Designing an antibody Fv against a VRR-NUC domain protein

The target is a VRR-NUC domain-containing protein from Selenomonadaceae.

Target sequence: MTDILEKEIEKKLKARLEKSGCLVLKFVSPGNAGVPDRLIITPSGRMCFVELKRPGGKLRPLQKLWRGKLRRYQVEYFKVENEIEIEKVLEWTKKEGDAK

Starting Fv, numbered sequentially along each chain: VH: EVQLVESGAEVKKPGSSVKVSCKASGGTLDIYGLSWVRQAPGQGLEWMGGIDPDDGDINYAQKFQGRVTITADRSTSTVYMELSGLRSEDTAVYYCARKNPYYPSSGLTLWGRGTLVTVSS VL: QSVLTQPPSASGTPGQRVTISCSGSSSKVEEYSMYWYQQLPGTAPKLLIYRDNNRPSGVPDRFSGSKSGTSASLAISGLRSEDEADYYCATLDDITGIWVFGGGTKLTVL

Co-folded model of the target and the binder:
């Protein structure tokens, strides 16, 4: 049940982002517990990470550590548990250019 | 265009409590990532506590731990801050401020106009 | 969490470049992202700089941020009379969700 709900959200995220031209990649970093589940690359070369959770799921301490670390390195991070966060990621991908 | 609308100014006696509200309206109404920041007359900004933008967990500054309670009602897009055991040094403007949900690392981009709380005998 | 120290005041004349420093009381300043806020008299604070050196849309490029070691700086080039305000540095610990603000710097434009 839990894994099925997360998989459904992942499928929606992937479908929506790929339709807009993004790469949606599974991210694995052996030896680095808590890294985000997905790497998103936009057509313009911007990158963010996504941590997938089932509805109501919370970030674990190591996942919060990686959220902080990635943001300090100028890389955006989203927690996605429902359609609302999928829309947030989509809106982020539509901003061409950078934060400058 | 989203706004944060705070409740009106209050005059309180020492030892009492105050509860200030902050409502998101007119746009993206997410209240996760909202913080309370106060400013005493002629003083600097002081963070009191806030809502984690991802989990909705409430965190408090150590100085206010035990005196401040932050609660959120996502159905009405309203956040409340209650400060108890008021003293004269709690006289301040109380701001609510929120992160941009589309750029969560951008800091506190949206601020209310502030609520003046005056503590006097 | 670290205490952020700013000079209580700074001044300059129109057209000059002014810098405002912000330093931490611990080594953690390097590990946290730095933010800068402007507060014009009688108004709520406004974000100027996020994540050390990025400007939100609408902030002129004469405002810039930098970080080196345990210190951060806000630079204002081409100083204007409307830049007279209080300026605050701040850090966010994304692990705990805790903000820390510096004590503020009152900038006077002479």
């Amino acid at each position: 049940m839990t894994d099925i709900l997360e998989k459904e959200i992942e499928k929606k995220l992937k479908a929506r982002l790929e339709k807009s031209g993004c790469l949606v990649l599974k991210f694995v970093s052996p030896g680095n517990a808590g890294v985000p589940d997905r790497l998103i690359i936009t057509p313009s070369g911007r990158m963010c990470f996504v941590e997938l959770k089932r509805p109501g799921g919370k970030l674990r301490p190591l996942q919060k550590l990686w959220r902080g670390k990635l943001r300090r390195y100028q890389v955006e991070y989203f927690k996605v548990e429902n359609e609302i966060e999928i829309e947030k990621v989509l809106e982020w991908t539509k901003k061409e250019g950078d934060a400058k | 265009e989203v706004q944060l609308v705070e409740s009106g100014a209050e005059v309180k006696k020492p030892g009492s409590s105050v509860k200030v509200s902050c409502k998101a309206s007119g746009g993206t109404l997410d209240i996760y990532g909202l913080s309370w920041v106060r400013q005493a007359p002629g003083q600097g900004l002081e963070w009191m506590g806030g809502i984690d933008p991802d989990d909705g967990d409430i965190n408090y500054a150590q100085k206010f731990q035990g005196r401040v309670t932050i609660t959120a009602d996502r159905s009405t897009s309203t956040v409340y801050m209650e400060l108890s055991g008021l003293r004269s040094e709690d006289t301040a403007v109380y701001y609510c401020a929120r992160k941009n949900p589309y750029y969560p690392s951008s800091g506190l981009t949206l601020w209310g106009r502030g609520t003046l709380v005056t503590v006097s005998s | 969490q670290s205490v952020l120290t700013q000079p209580p005041s700074a001044s300059g004349t129109p057209g000059q470049r002014v810098t405002i420093s912000c330093s931490g009381s611990s080594s953690k300043v390097e590990e946290y992202s730095m933010y800068w806020y402007q507060q014009l008299p009688g108004t709520a604070p406004k974000l100027l700089i996020y994540r050390d050196n990025n400007r939100p849309s609408g902030v002129p490029d004469r405002f810039s941020g930098s970080k080196s070691g345990t210190s951060a700086s806000l630079a204002i080039s081409g100083l204007r009379s409307e830049d007279e305000a209080d300026y605050y540095c701040a850090t966010l610990d994304d692990i705990t969700g805790i903000w820390v603000f510096g004590g503020g710097t009152k900038l006077t434009v002479l």

All structures and binding outcomes here are computed predictions, not measurements.

Trial 1. What does heavy-chain D54Y + light-chain I95K do? Result: by the model, the Fv becomes far less likely to bind. In CDR-H2, D54 forms a salt bridge with target R67, while I95 in CDR-L3 rests against target L65. The replacements remove an acid and add a positive charge near a basic patch, a plausible mismatch, but the variant cannot be placed reliably enough to read its contacts. The starting Fv remains the working design.

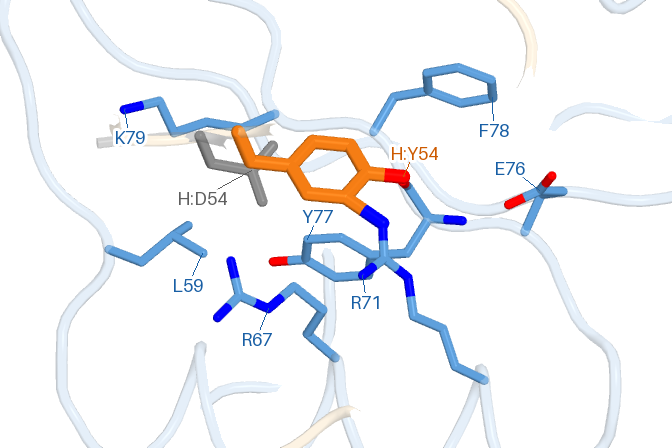
Heavy-chain D54Y near target L59, R67 and K79, with the old side chain gray, the new one orange and target residues blue. Each close-up shows one of several predicted models, with close polar atoms joined by dashes; the text follows the consensus of the predictions, so the two can differ.

Trial 2. How does heavy-chain Y103F + P104H + S105Y with light-chain E31L fare? Result: the model finds binding more likely. In CDR-H3, F103 leaves target W92 and lies against K95, G97 and D98. Heavy-chain H104 adds hydrogen bonds to target R71 and E76 that proline lacks. The larger Y105 gives up serine's hydrogen bonds to target E76 but spreads across R71, Q74, V75 and E76 and bonds to D98. Light-chain L31 loses a backbone hydrogen bond with target R72. The fuller CDR-H3 fit may explain the gain, and all four replacements enter the working design.

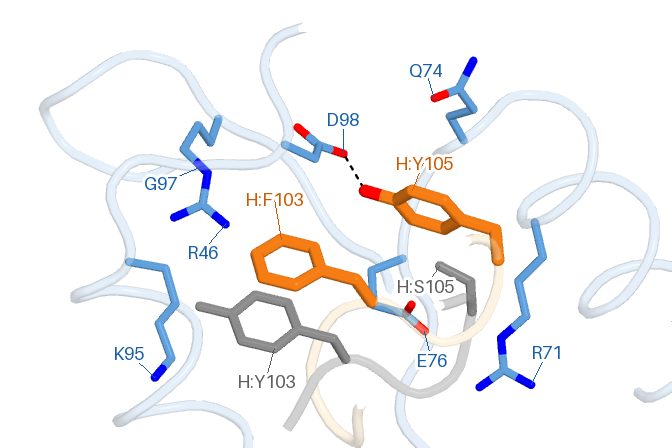
Heavy-chain Y103F + S105Y among target R71, Q74, E76, K95 and D98.

Trial 3. What happens with light-chain R51D + D94I? Result: predicted binding is much less likely. In CDR-L2, R51 lies against target R72 and Q74 and hydrogen-bonds to the R72 backbone. The short aspartate only grazes target R71 and R72, suggesting that complementary charge cannot substitute for reach. In CDR-L3, I94 trades contact with target G68 for L65 and a backbone hydrogen bond with R67. Neither replacement is kept.

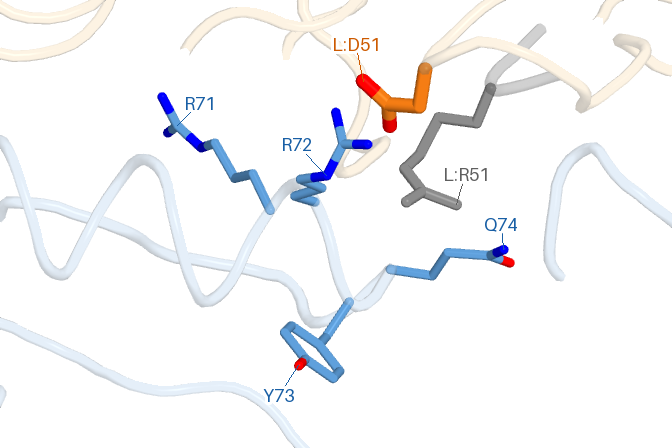
Light-chain R51D beside target R71, R72 and Q74.

Trial 4. What about heavy-chain D55I + light-chain D94Y? Result: this pair is far less likely to bind in the model. Heavy-chain D55 forms salt bridges with target K64 and K79 and a hydrogen bond to the L59 backbone. Isoleucine still touches this patch but cannot supply those polar links. Their loss may outweigh the hydrogen bonds that light-chain Y94 gains with target R71 and Q74. The working design stands.

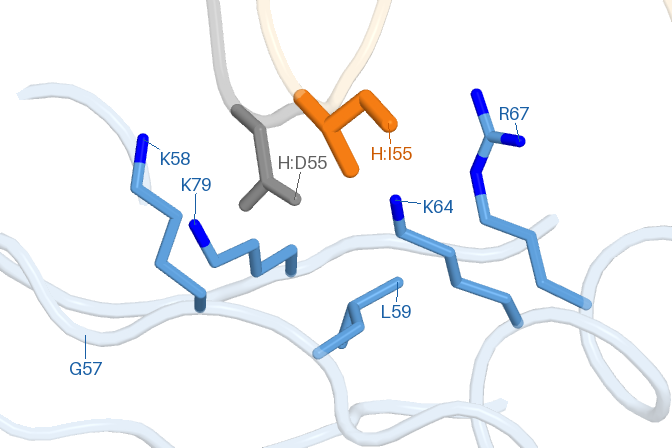
Heavy-chain D55I near target K58, L59, K64 and K79.

Trial 5. What follows from heavy-chain F103W with light-chain S33D + Y50D + N54F? Result: the modelled likelihood of binding drops sharply. Heavy-chain W103 shifts from target K95 and G97 toward E76 and W92. On the light chain, D33 gains a salt bridge with target R72, F54 settles against target Q74, and framework position 50 loses its faint contacts. Heavy-chain H104 also loses a hydrogen bond to target E76. These mixed changes do not clearly explain the drop, and the set is discarded.

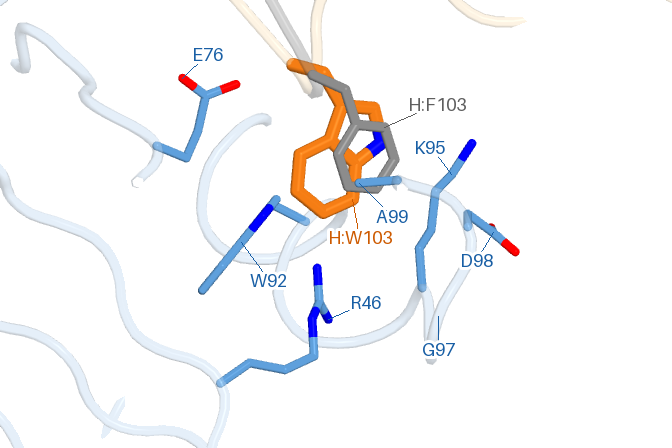
Heavy-chain F103W among target E76, W92, K95 and D98.

Trial 6. How does heavy-chain H104V + light-chain D94Y compare? Result: binding is far less likely, the model predicts. Valine stays against target R71 but loses histidine's hydrogen bonds to R71 and E76. Light-chain Y94 keeps contact with target G68 and adds R72. The missing bonds are a plausible cause, though removing the acid at 94 could also matter. Both replacements are dropped.

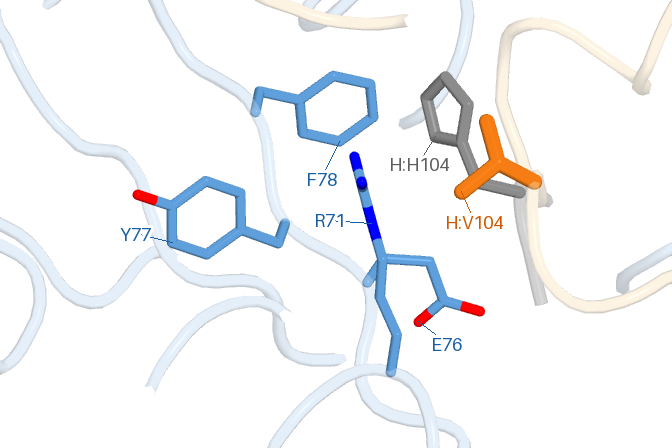
Heavy-chain H104V beside target R71, E76 and F78.

Trial 7. What is the effect of heavy-chain I58M + Y105R + T109N with light-chain L31I? Result: the model makes this variant much less likely to bind. Heavy-chain R105 hydrogen-bonds with target Q74 and E76 but gives up tyrosine's contacts with R71 and D98. The other replaced positions have little or no target contact before or after. A neutral ring may suit the surface beside target R71 better than another positive charge does. Nothing carries forward.

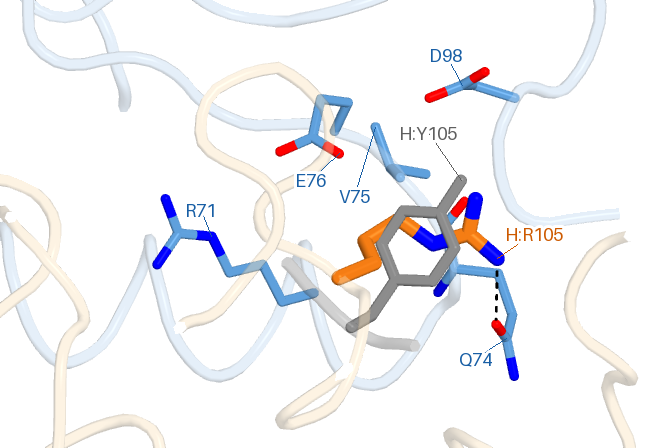
Heavy-chain Y105R near target R71, Q74, E76 and D98.

Trial 8. What if heavy-chain F103Y + H104P restores two starting residues? Result: the computed chance of binding falls steeply. Y103 regains target W92, but P104 touches only target F78, without the hydrogen bonds to R71 and E76. Neighboring heavy-chain Y105 also loses its bond to target D98, suggesting that these loop residues work together. The working design keeps F103 and H104.

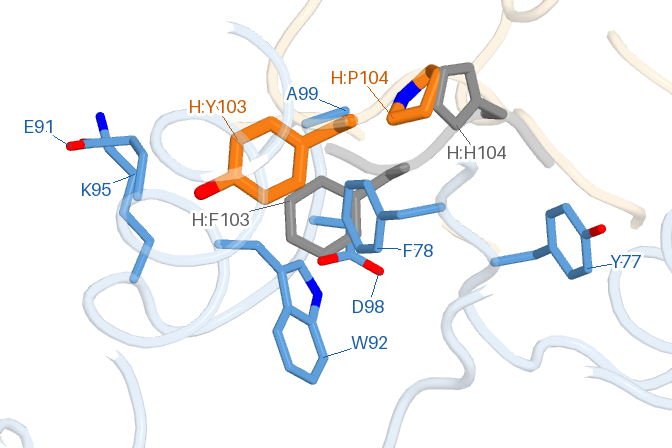
Heavy-chain F103Y + H104P among target F78, W92, K95 and D98.

Trial 9. Where does heavy-chain D52Y + Y105H lead? Result: to a design far less likely to bind, by the model. In CDR-H2, Y52 exchanges a salt bridge with target R67 for simple contact and a hydrogen bond to R71. The smaller H105 bonds to the target backbone at R71 and V75 but no longer covers E76 or D98. Either lost charge pairing or reduced coverage could be responsible, and neither replacement stays.

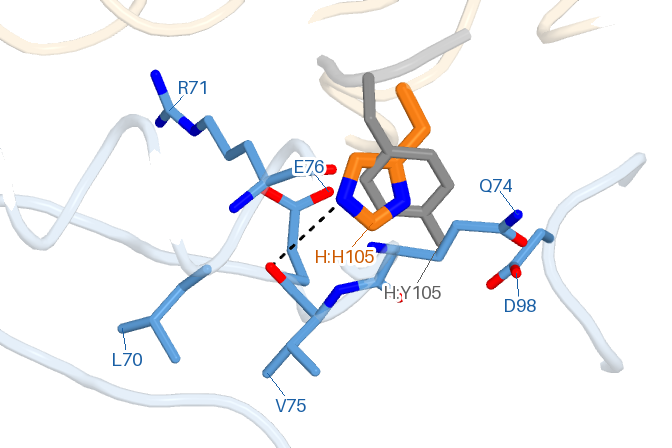
Heavy-chain Y105H beside target R71, V75, E76 and D98.

Trial 10. What does light-chain Y32L + G97Q do? Result: the Fv is predicted to be more likely to bind. Position 32 in CDR-L1 has no lasting target contact with either side chain. In CDR-L3, Q97 just reaches target R67 and R71, which glycine does not. Such faint contacts leave the gain unexplained. Both replacements join the working design.

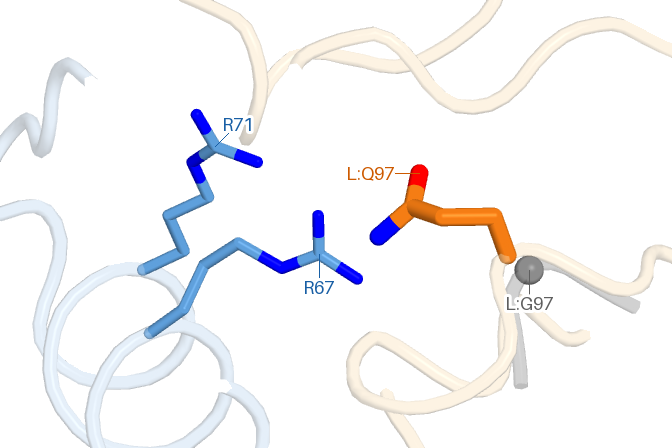
Light-chain G97Q near target R67 and R71.

Trial 11. How does heavy-chain Y105F + S106N with light-chain Y50P + R51H fare? Result: the model finds it less likely to bind. Heavy-chain F105 loses tyrosine's hold on target R71, Q74, V75 and E76, although N106 now meets R71. Light-chain P50 loses a hydrogen bond to target D98, and H51 retains target R72 but releases Q74. The loss may be spread over both chains. The working design is unchanged.

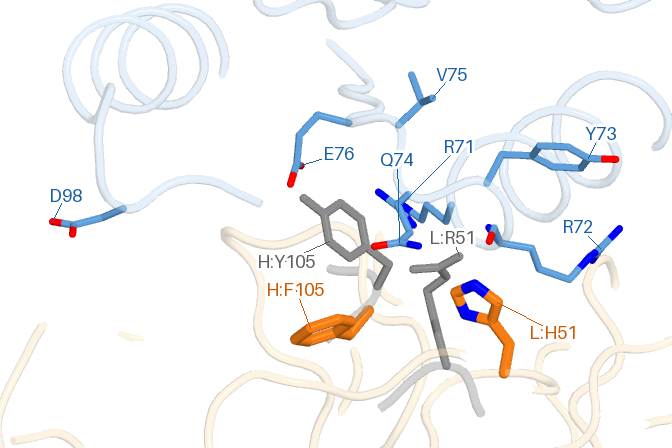
Light-chain R51H + heavy-chain Y105F around target R71, R72, Q74 and E76.

Trial 12. What comes of heavy-chain D52P + F103L + Y105F with light-chain R51N? Result: modelled binding becomes much less likely. Heavy-chain P52 loses the salt bridge with target R67, and L103 leaves target K95, G97, D98 and A99. Light-chain N51 still touches target Q74 but lacks arginine's hydrogen bonds. Here heavy-chain F105 keeps tyrosine's contacts, so the other replacements seem likelier causes. None is retained.

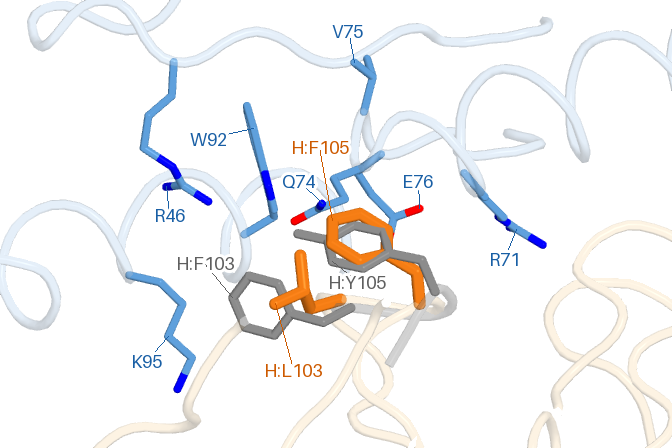
Heavy-chain Y105F + F103L among target R71, Q74, E76 and K95.

Trial 13. What about heavy-chain D55Y + light-chain I95D? Result: by the model, binding is far less likely. Heavy-chain Y55 reaches target K53 and hydrogen-bonds to Y77, but forfeits the salt bridges with K64 and K79 and the bond to the L59 backbone. Light-chain D95 loses target L65 without gaining a salt bridge. As in trial 4, bulk at heavy-chain 55 appears a poor substitute for the acid. The pair is set aside.

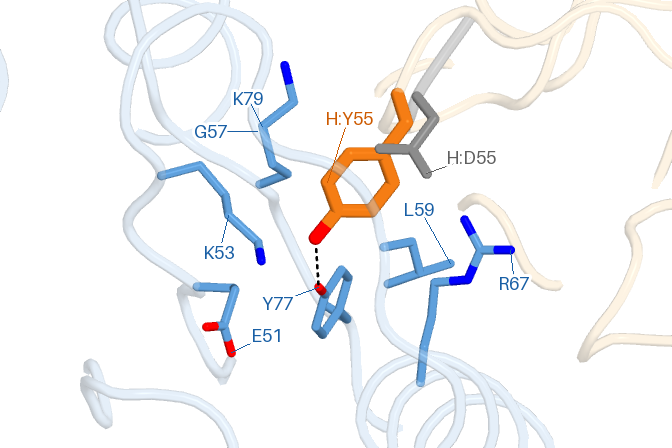
Heavy-chain D55Y near target K53, L59, Y77 and K79.

Trial 14. What happens with heavy-chain D54N and light-chain L31P + S57E + D94E? Result: the predicted likelihood of binding is much lower. Heavy-chain N54 turns salt bridges with target R67 and R71 into hydrogen bonds. On the light chain, E57 loosens contact with target K100, P31 still only brushes target R72, and E94 gains a salt bridge with target R71. Reduced negative charge in CDR-H2 may contribute, but it is not isolated. The working design stays.

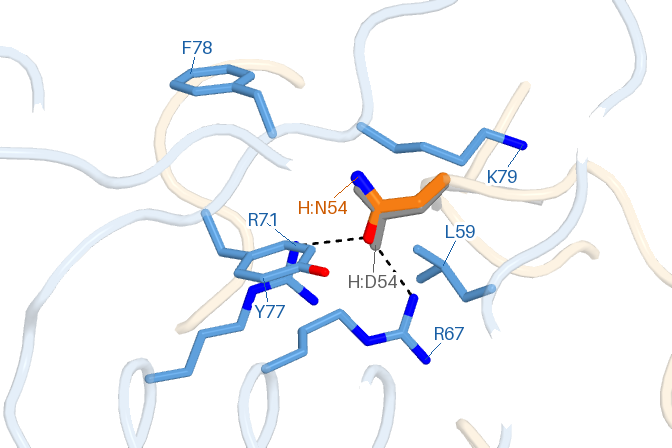
Heavy-chain D54N beside target R67, R71 and K79.

Trial 15. How does heavy-chain P53D + D54L compare? Result: this design is more likely to bind, according to the model. Where proline makes little contact, D53 takes over the salt bridges with target R67 and R71 from D54. L54 nestles among target L59, R67, Y77, F78 and K79, keeping the backbone hydrogen bond with K79. Moving the acid one position seems to preserve charge pairing while freeing room for hydrophobic contact. The working design adopts both.

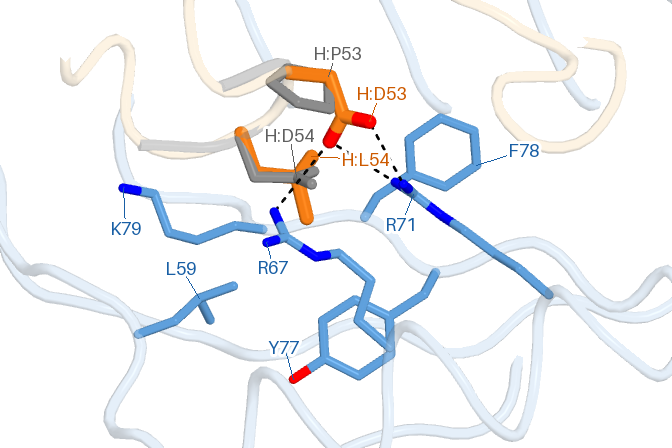
Heavy-chain P53D + D54L among target L59, R67, R71, Y77 and F78.

Trial 16. What is the effect of heavy-chain L54F + light-chain D94N? Result: the model predicts a design far less likely to bind. Heavy-chain F54 reaches target R71 but loses L59 and the backbone hydrogen bond with K79. Light-chain D94, which by now forms salt bridges with target R67 and R71, loses them on becoming asparagine. A poorer fit for the ring, the missing charge or both may be responsible. Neither replacement is kept.

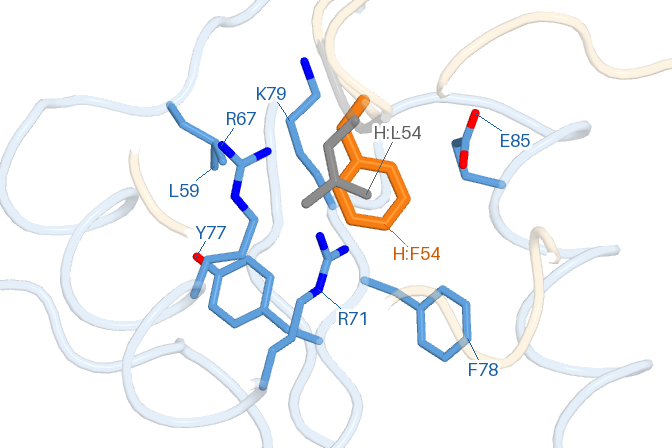
Heavy-chain L54F near target L59, R71, Y77, F78 and K79.

The best design is the one from trial 15, far more likely to bind than the starting Fv by the model. It carries heavy-chain P53D + D54L + Y103F + P104H + S105Y and light-chain E31L + Y32L + G97Q, and its interface is predicted with confidence.

Final sequence: VH: EVQLVESGAEVKKPGSSVKVSCKASGGTLDIYGLSWVRQAPGQGLEWMGGIDDLDGDINYAQKFQGRVTITADRSTSTVYMELSGLRSEDTAVYYCARKNPYFHYSGLTLWGRGTLVTVSS VL: QSVLTQPPSASGTPGQRVTISCSGSSSKVELLSMYWYQQLPGTAPKLLIYRDNNRPSGVPDRFSGSKSGTSASLAISGLRSEDEADYYCATLDDITQIWVFGGGTKLTVL

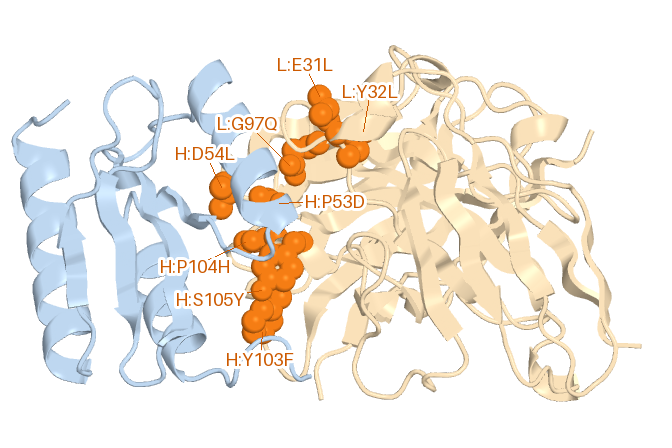
The final complex, with the target pale blue, the binder pale orange and side chains that differ from the start as orange spheres.

What does this target want from a binder? The predictions favor acids facing its basic patch: heavy-chain D52 and D53 and light-chain D94 around target R67 and R71, and heavy-chain D55 and D57 around target K58 and K79. With an acid at heavy-chain 53, they favor leucine at 54, against target L59, Y77 and F78.

In heavy-chain CDR-H3 they favor rings. Y102 and F103 cover the target from K88 to D98, H104 hydrogen-bonds to target R71 and E76, and Y105 lies across target Q74 to E76. Light-chain R51 supplies a long hydrogen-bond donor for target Q74 and the R72 backbone.

The predictions disfavor variants that remove the acid at heavy-chain 52 or 55 or light-chain 94, shorten light-chain R51, or make heavy-chain 104 nonpolar, even when new contacts appear. Because every trial combines replacements, these preferences for individual positions remain inferences.